# Nanobody variants against a DUF2283 domain-containing protein

A loop glutamate is the landmark of this site on a DUF2283 domain-containing protein from the FCB group. Nearby lie a helix methionine and a set of strands carrying both hydrophobic and charged side chains. The binder is a nanobody (VHH).

Target sequence: MKTVSLQITYRKGKPFAAYIYLSRRNGQKSVRTEAISEDFLIDYAQDETPLGIEIVSPGMVSIDEIQAVFDRLRISRPPRIELEPLKAA

Starting nanobody: EVQLVESGGGLVQPGGSLRLSCAASGFTRPIIYMSWVRQAPGKGLEWVATINDDGSDIDYVDSVKGRFTISRDNAKKSLYLQMNSLRAEDTAVYYCAKEVSRKPFGYYRGQGTLVTVSS

Co-folded model of the target and the binder:
Amino acid sequence: MKTVSLQITYRKGKPFAAYIYLSRRNGQKSVRTEAISEDFLIDYAQDETPLGIEIVSPGMVSIDEIQAVFDRLRISRPPRIELEPLKAA
Amino acid sequence: EVQLVESGGGLVQPGGSLRLSCAASGFTRPIIYMSWVRQAPGKGLEWVATINDDGSDIDYVDSVKGRFTISRDNAKKSLYLQMNSLRAEDTAVYYCAKEVSRKPFGYYRGQGTLVTVSS
Repeated sequence: MKTVSLQITYRKGKPFAAYIYLSRRNGQKSVRTEAISEDFLIDYAQDETPLGIEIVSPGMVSIDEIQAVFDRLRISRPPRIELEPLKAA
Repeated sequence: EVQLVESGGGLVQPGGSLRLSCAASGFTRPIIYMSWVRQAPGKGLEWVATINDDGSDIDYVDSVKGRFTISRDNAKKSLYLQMNSLRAEDTAVYYCAKEVSRKPFGYYRGQGTLVTVSS
């Protein structure tokens, strides 16, 4: 069963960023970051496995836009319910 | 395409002043936190100052407190650093950066502007 882990970061009580942790294998570490748009940065392992998606301004993107990032990375979309905490932010 | 362009650097004597500017372009989202980061010759990057969109969160590295003032103009998408009482130790390339939470010296930085403080 594949799930995602979502973290929302606040600074001075305001939403600042969010991060989606992708597959975790054998202590892989991020070695490269790519901006695929103004809104999304992707962290990659040395073997080019995507490890995480940074959402630069969580209040400014839709769940559909986030799921399109999963399509671009060619990984299965998470259930929309796992992304719902971003709507409260 | 997003860009940050720094300007205003130059040669100045100790005790002098300079005002740095940074113009942001190509960003379609509001920029919440902007920072100045500097790199002295042969050294690593050092965070200098940060300001958020409405000025309610401003901070400086201890070595510049009382001498440097960060400010911004959201309408012009510009960031400023007023540098007074300059010291030789302030010699560095100064970069404007948009903060991204997991990139400690900003993911988006310009090419920098050189400040040389020399007697």

All structures and outcomes here are predictions, and none comes from an experiment. Numbering runs sequentially along each chain, without an antibody scheme. Each step modifies the working design, the best variant so far, and is compared with it.

## Step 1: p.Arg29Glu/p.Glu99Thr

Binder Arg29, in CDR1, forms salt bridges with target Asp39 and Glu65 and contacts Glu38 and Met60. Binder Glu99, in CDR3, pairs with target Arg11. Computed binding drops sharply, and the starting design stays. The variant cannot be placed reliably. Charge reversal beside acidic residues and removal of the Arg11 pairing could both contribute.

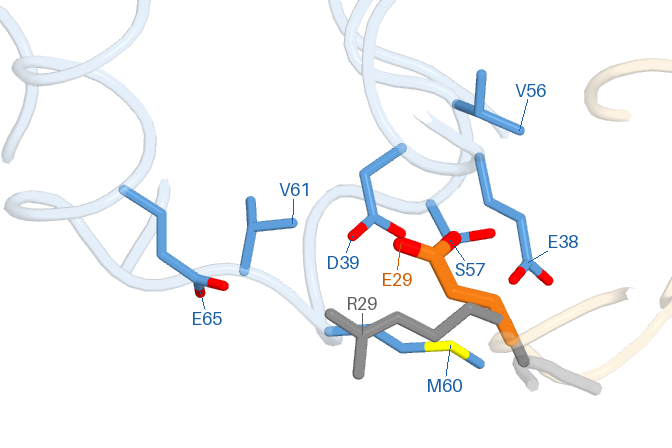
Binder p.Arg29Glu is overlaid on the earlier pose near target Asp39, Met60 and Glu65, with the old side chain gray, the new orange and target residues blue. These views use one predicted model apiece and draw its polar contacts as dashes; the text follows the consensus of the predictions, so the two can differ.

## Step 2: p.Pro30Trp/p.Tyr33His

In CDR1, Pro30 rests against target Met60, and Tyr33 against target Arg11 and Phe16. The variant is predicted to bind worse and is set aside. Its pose is uncertain; tryptophan may crowd Met60, or histidine may cover Phe16 less well.

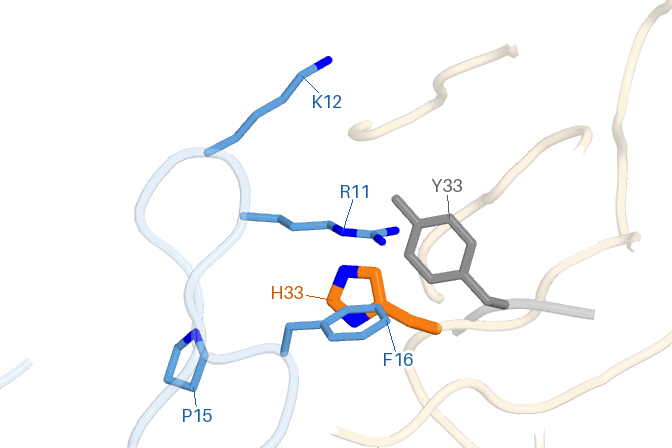
Binder p.Tyr33His is shown with target Arg11 and Phe16.

## Step 3: p.Val100Thr/p.Tyr108Phe

In CDR3, Val100 lies against target Leu41 and Glu54, while Tyr108 only grazes target Ala35, Ser37, Glu38 and Leu41. Computed binding goes up, and both substitutions enter the working design. Phe108 settles against target Glu38 and Leu41, whereas Thr100 makes only light contact. Losing the hydroxyl may let the ring sit closer, though neither substitution is tested alone.

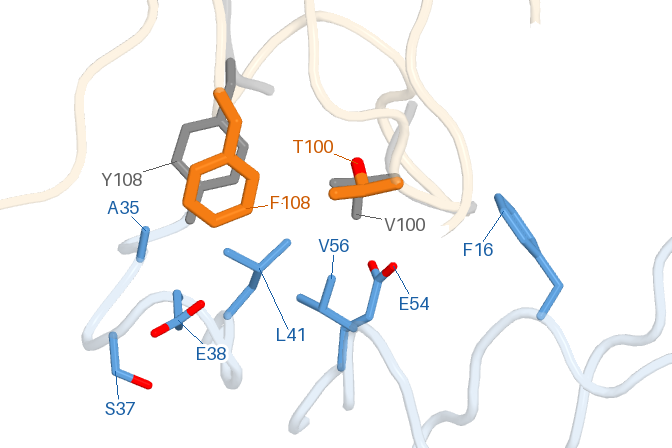
Binder p.Val100Thr/p.Tyr108Phe appears among target Glu38, Leu41, Glu54 and Val56.

## Step 4: p.Arg29Leu

Binder Arg29 bridges target Asp39 and Glu65 and hydrogen-bonds to the Met60 backbone. Leucine is predicted to be strongly deleterious, so arginine stays. No dependable pose emerges. Together with the glutamate variant, this suggests that the acidic patch needs a positive partner.

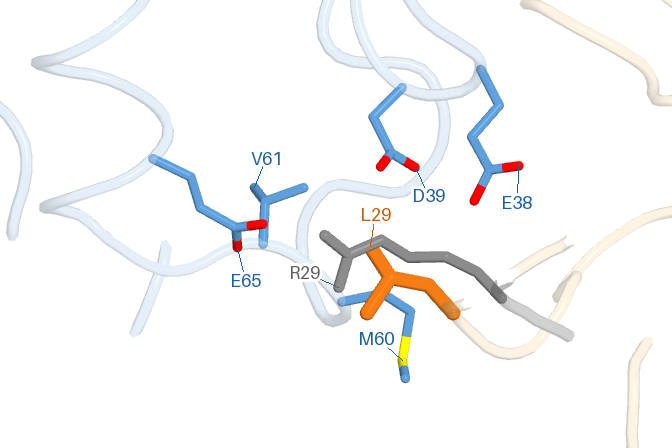
Binder p.Arg29Leu is drawn beside target Asp39, Met60 and Glu65.

## Step 5: p.Lys98Arg

Lys98, in CDR3, just brushes target Glu38 and Val56. The substitution is predicted to be neutral and is not kept. Arginine reaches target Val56 and hydrogen-bonds to Ser57 and the Glu38 backbone. Binder Arg29 meanwhile loses its packing against target Glu38, which may offset the gain.

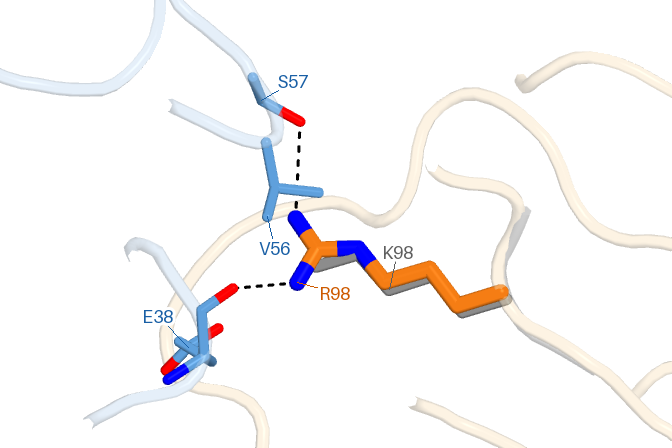
Binder p.Lys98Arg is shown with target Glu38, Val56 and Ser57.

## Step 6: p.Arg29Lys/p.Ser101Leu

Binder Arg29 pairs with target Asp39 and Glu65. Ser101, in CDR3, touches target Phe16 and bonds through its backbone to target Glu54. This variant is a better predicted binder and becomes the working design. Lys29 preserves the salt bridges, while Leu101 keeps the backbone bond and nestles against target Thr9, Ala17 and Glu54. Added burial with the charge retained is a plausible reason, but the gain belongs to the pair.

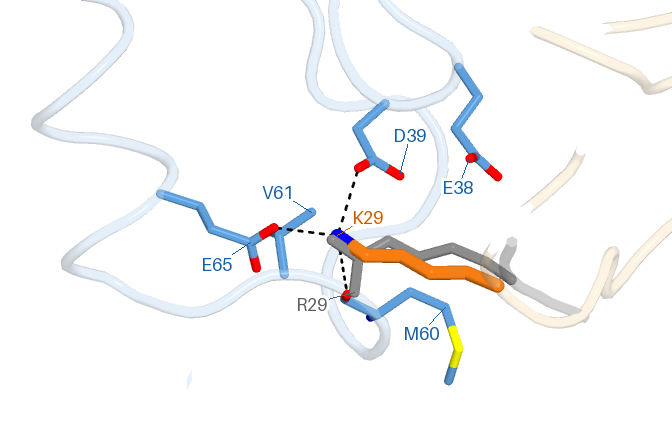
Binder p.Arg29Lys appears beside target Asp39, Met60 and Glu65.

## Step 7: p.Asp57Trp

Asp57, in CDR2, forms a salt bridge with target Lys12. Computed binding goes down, and aspartate is retained. Tryptophan lies against target Arg11 and Lys12, but that contact apparently cannot replace a negative charge beside these basic residues.

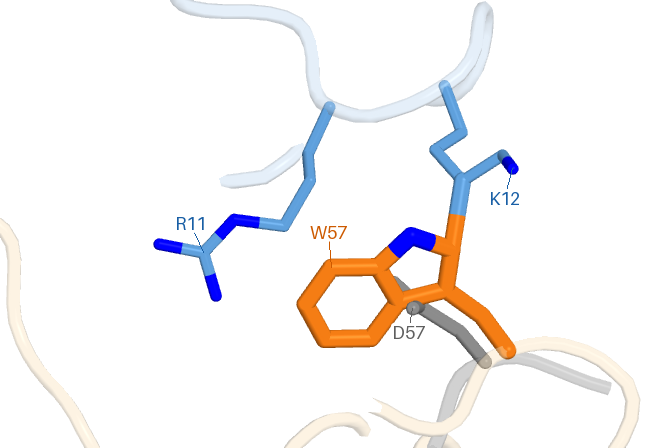
Binder p.Asp57Trp is drawn with target Arg11 and Lys12.

## Step 8: p.Thr28Asn

Thr28, in CDR1, hydrogen-bonds to target Glu38 through both backbone and side chain. Computed binding is essentially unchanged, and threonine stays. Asparagine keeps only the backbone bond, suggesting that the side-chain bond adds little.

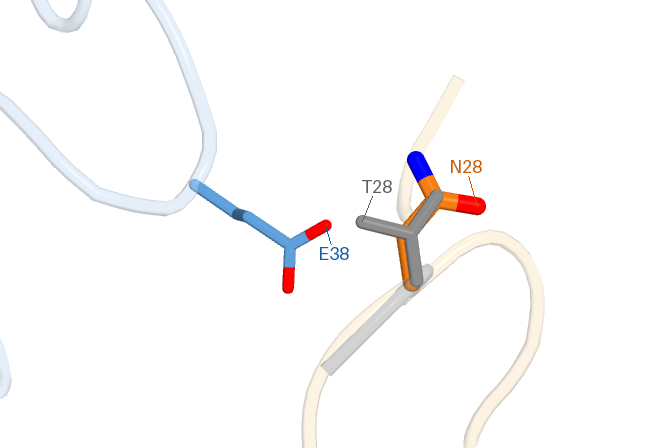
Binder p.Thr28Asn is shown beside target Glu38.

## Step 9: p.Phe27Leu/p.Phe108Asp

Binder Phe27, in CDR1, and Phe108 both lean on target Glu38, and the latter also covers target Leu41. The pair is predicted to destabilize the complex severely and is dropped. The pose is unresolved. A carboxylate would probably suit neither acidic Glu38 nor hydrophobic Leu41, though losing the Phe27 ring may also matter.

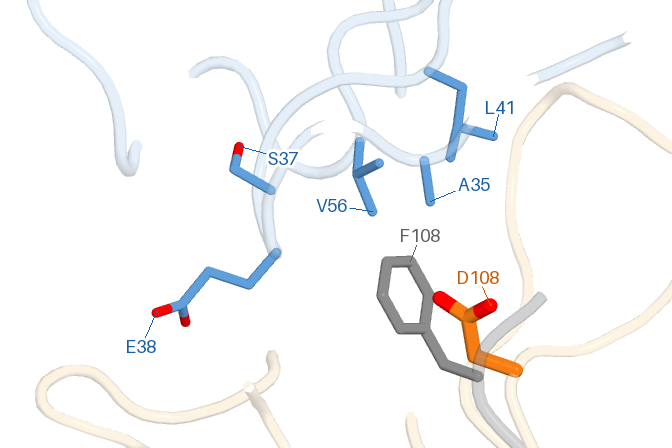
Binder p.Phe108Asp is overlaid on the earlier pose near target Glu38 and Leu41.

## Step 10: p.Thr28Glu

Binder Thr28 again starts with backbone and side-chain hydrogen bonds to target Glu38. The variant is predicted to bind about as well, leaving the working design unchanged. Glu28 retains the backbone bond despite bringing like charges close. As with asparagine, the main chain seems to supply what matters here.

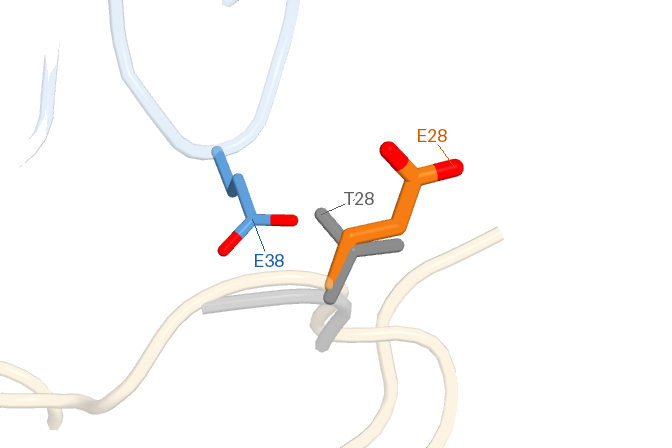
Binder p.Thr28Glu appears next to target Glu38.

## Step 11: p.Arg102Pro

Arg102, in CDR3, contacts target Tyr19, forms a salt bridge with Asp43 and bonds through its backbone to Glu54. Proline gives a far poorer predicted binder and is rejected. It makes no lasting target contact, and binder Leu101 loses its packing against target Glu54. Proline lacks both the charge and a backbone amide hydrogen, and either absence could explain the loss.

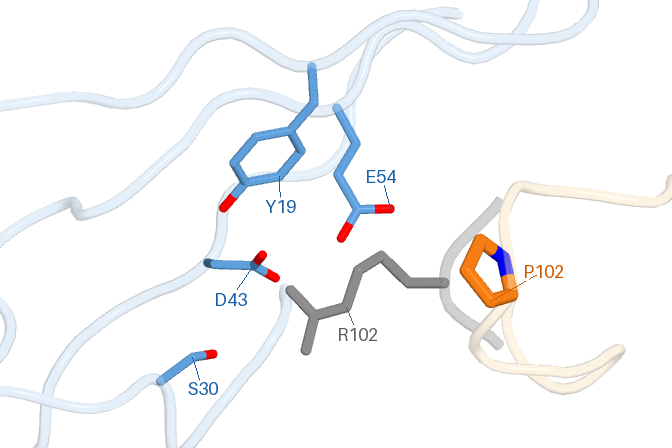
Binder p.Arg102Pro is drawn with target Tyr19, Asp43 and Glu54.

## Step 12: p.Thr100Tyr/p.Leu101Val

In the working design, Thr100 now sits against target Leu41 and Val56, and Leu101 against target Thr9, Ala17 and Glu54. Computed binding falls steeply, so neither substitution is kept. Without a trustworthy pose the reason is tentative: tyrosine may be too bulky, or valine too short to fill leucine's place.

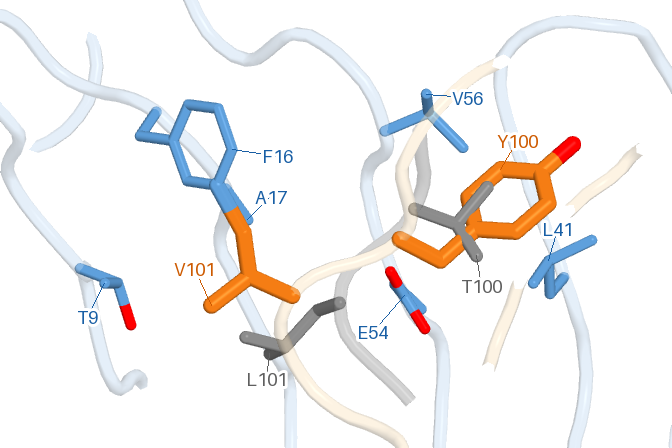
Binder p.Thr100Tyr/p.Leu101Val is shown among target Thr9, Ala17, Leu41, Glu54 and Val56.

## Step 13: p.Tyr33Leu/p.Phe108His

Binder Tyr33 meets target Arg11 and Phe16, and binder Phe108 meets target Glu38 and Leu41. The variant is predicted to bind much worse and is discarded. Leu33 keeps tyrosine's partners, but His108 holds no stable contact. Binder Phe27 slips off target Glu38, and binder Glu99 loses its salt bridge to target Arg11. New bridges, from binder Asp53 and Asp57 to target Lys14 and Arg11 respectively, apparently fail to compensate.

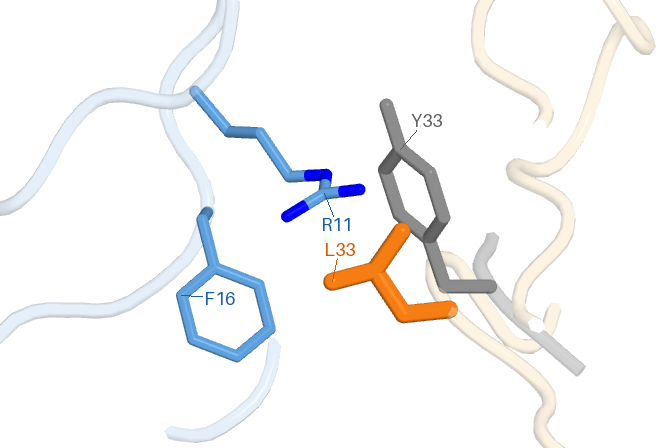
Binder p.Tyr33Leu appears with target Arg11 and Phe16.

## Step 14: p.Phe27Trp/p.Phe108Pro

Both binder phenylalanines contact target Glu38, with Phe108 also reaching target Leu41. The combination is predicted to be deleterious and is not carried forward. Trp27 still meets Glu38, but Pro108 disengages, and binder Arg102 loses its backbone bond to target Glu54. Removing the ring at 108 may outweigh packing gained elsewhere in CDR3.

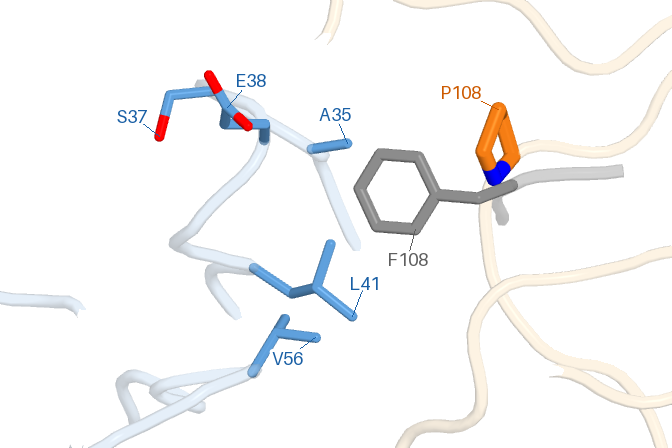
Binder p.Phe108Pro is drawn near target Ala35, Glu38 and Leu41.

## Step 15: p.Phe27His/p.Ser56Phe

Binder Phe27 rests on target Glu38, while Ser56, in CDR2, skims target Lys12. Computed binding declines, and the working design stands. His27 keeps the Glu38 contact, and Phe56 finds no consistent partner. The contacts do not explain the decline.

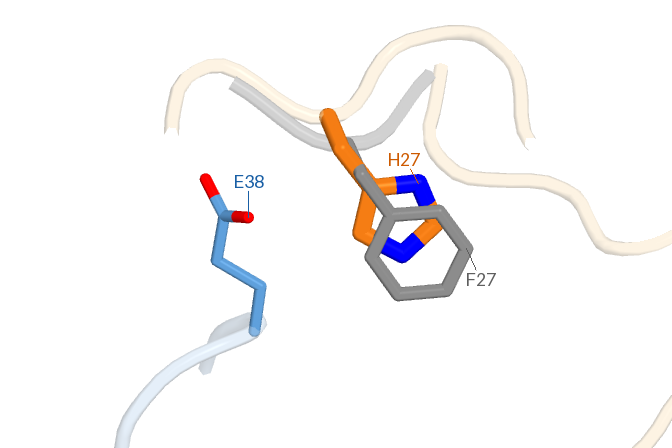
Binder p.Phe27His is shown beside target Glu38.

## Step 16: p.Tyr107Pro

Tyr107, in CDR3, lies across target Thr33 and Leu41. Proline is predicted to stabilize the complex and joins the working design. It fits against target Ala35 and Leu41. Binder Arg102 gains a hydrogen bond to target Thr33 and contact with Leu41, though it loses its backbone bond to Glu54. Binder Leu101 now reaches target Tyr19. The smaller, rigid residue may give its neighbours room to settle.

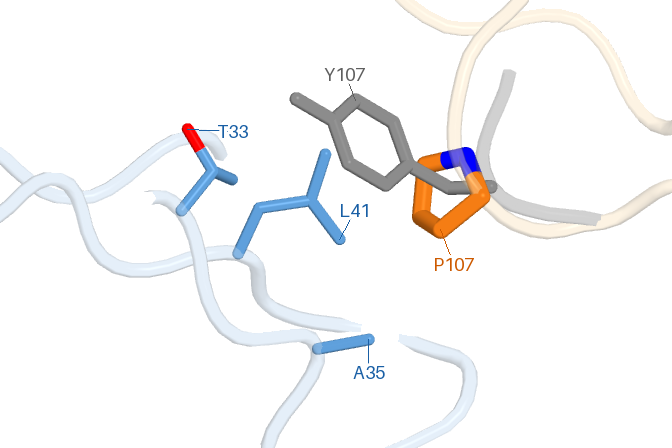
Binder p.Tyr107Pro appears with target Thr33, Ala35 and Leu41.

## The resulting design

The best design overall carries p.Arg29Lys/p.Val100Thr/p.Ser101Leu/p.Tyr107Pro/p.Tyr108Phe. It is predicted to bind far better than the start, with a confidently modelled interface.

Final nanobody: EVQLVESGGGLVQPGGSLRLSCAASGFTKPIIYMSWVRQAPGKGLEWVATINDDGSDIDYVDSVKGRFTISRDNAKKSLYLQMNSLRAEDTAVYYCAKETLRKPFGPFRGQGTLVTVSS

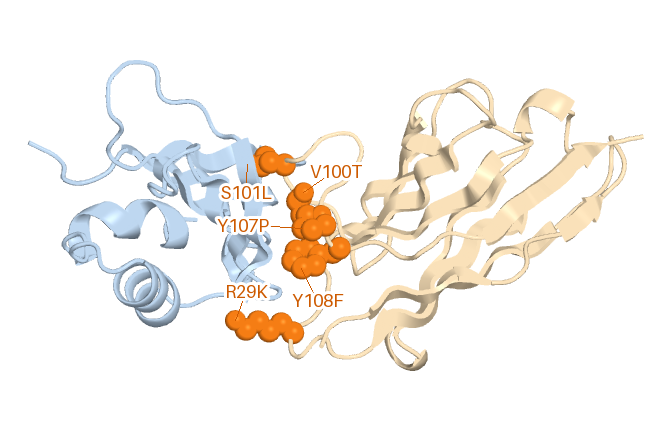
The whole final complex shows the target in pale blue and the binder in pale orange, with side chains that differ from the start as orange spheres.

## What this target wants from a binder

The predictions favor a positive side chain at binder position 29, facing target Asp39 and Glu65, and arginine at 102, facing target Asp43 and Glu54. They favor keeping aspartate at 57 near target Lys12 and, less certainly, glutamate at 99 near target Arg11.

Over the target's strands, the favored CDR3 has a compact threonine at 100, leucine at 101, proline at 107 and phenylalanine at 108. Of these, only the proline's benefit is isolated. Paired substitutions also support keeping binder Phe27, Pro30 and Tyr33. Position 28 tolerates asparagine or glutamate, and 98 accepts arginine.

The predictions disfavor losing the charge at 29, tryptophan at 57 and proline at 102. Variants with aspartate, histidine or proline at 108 also fare poorly, as does tyrosine at 100 combined with valine at 101.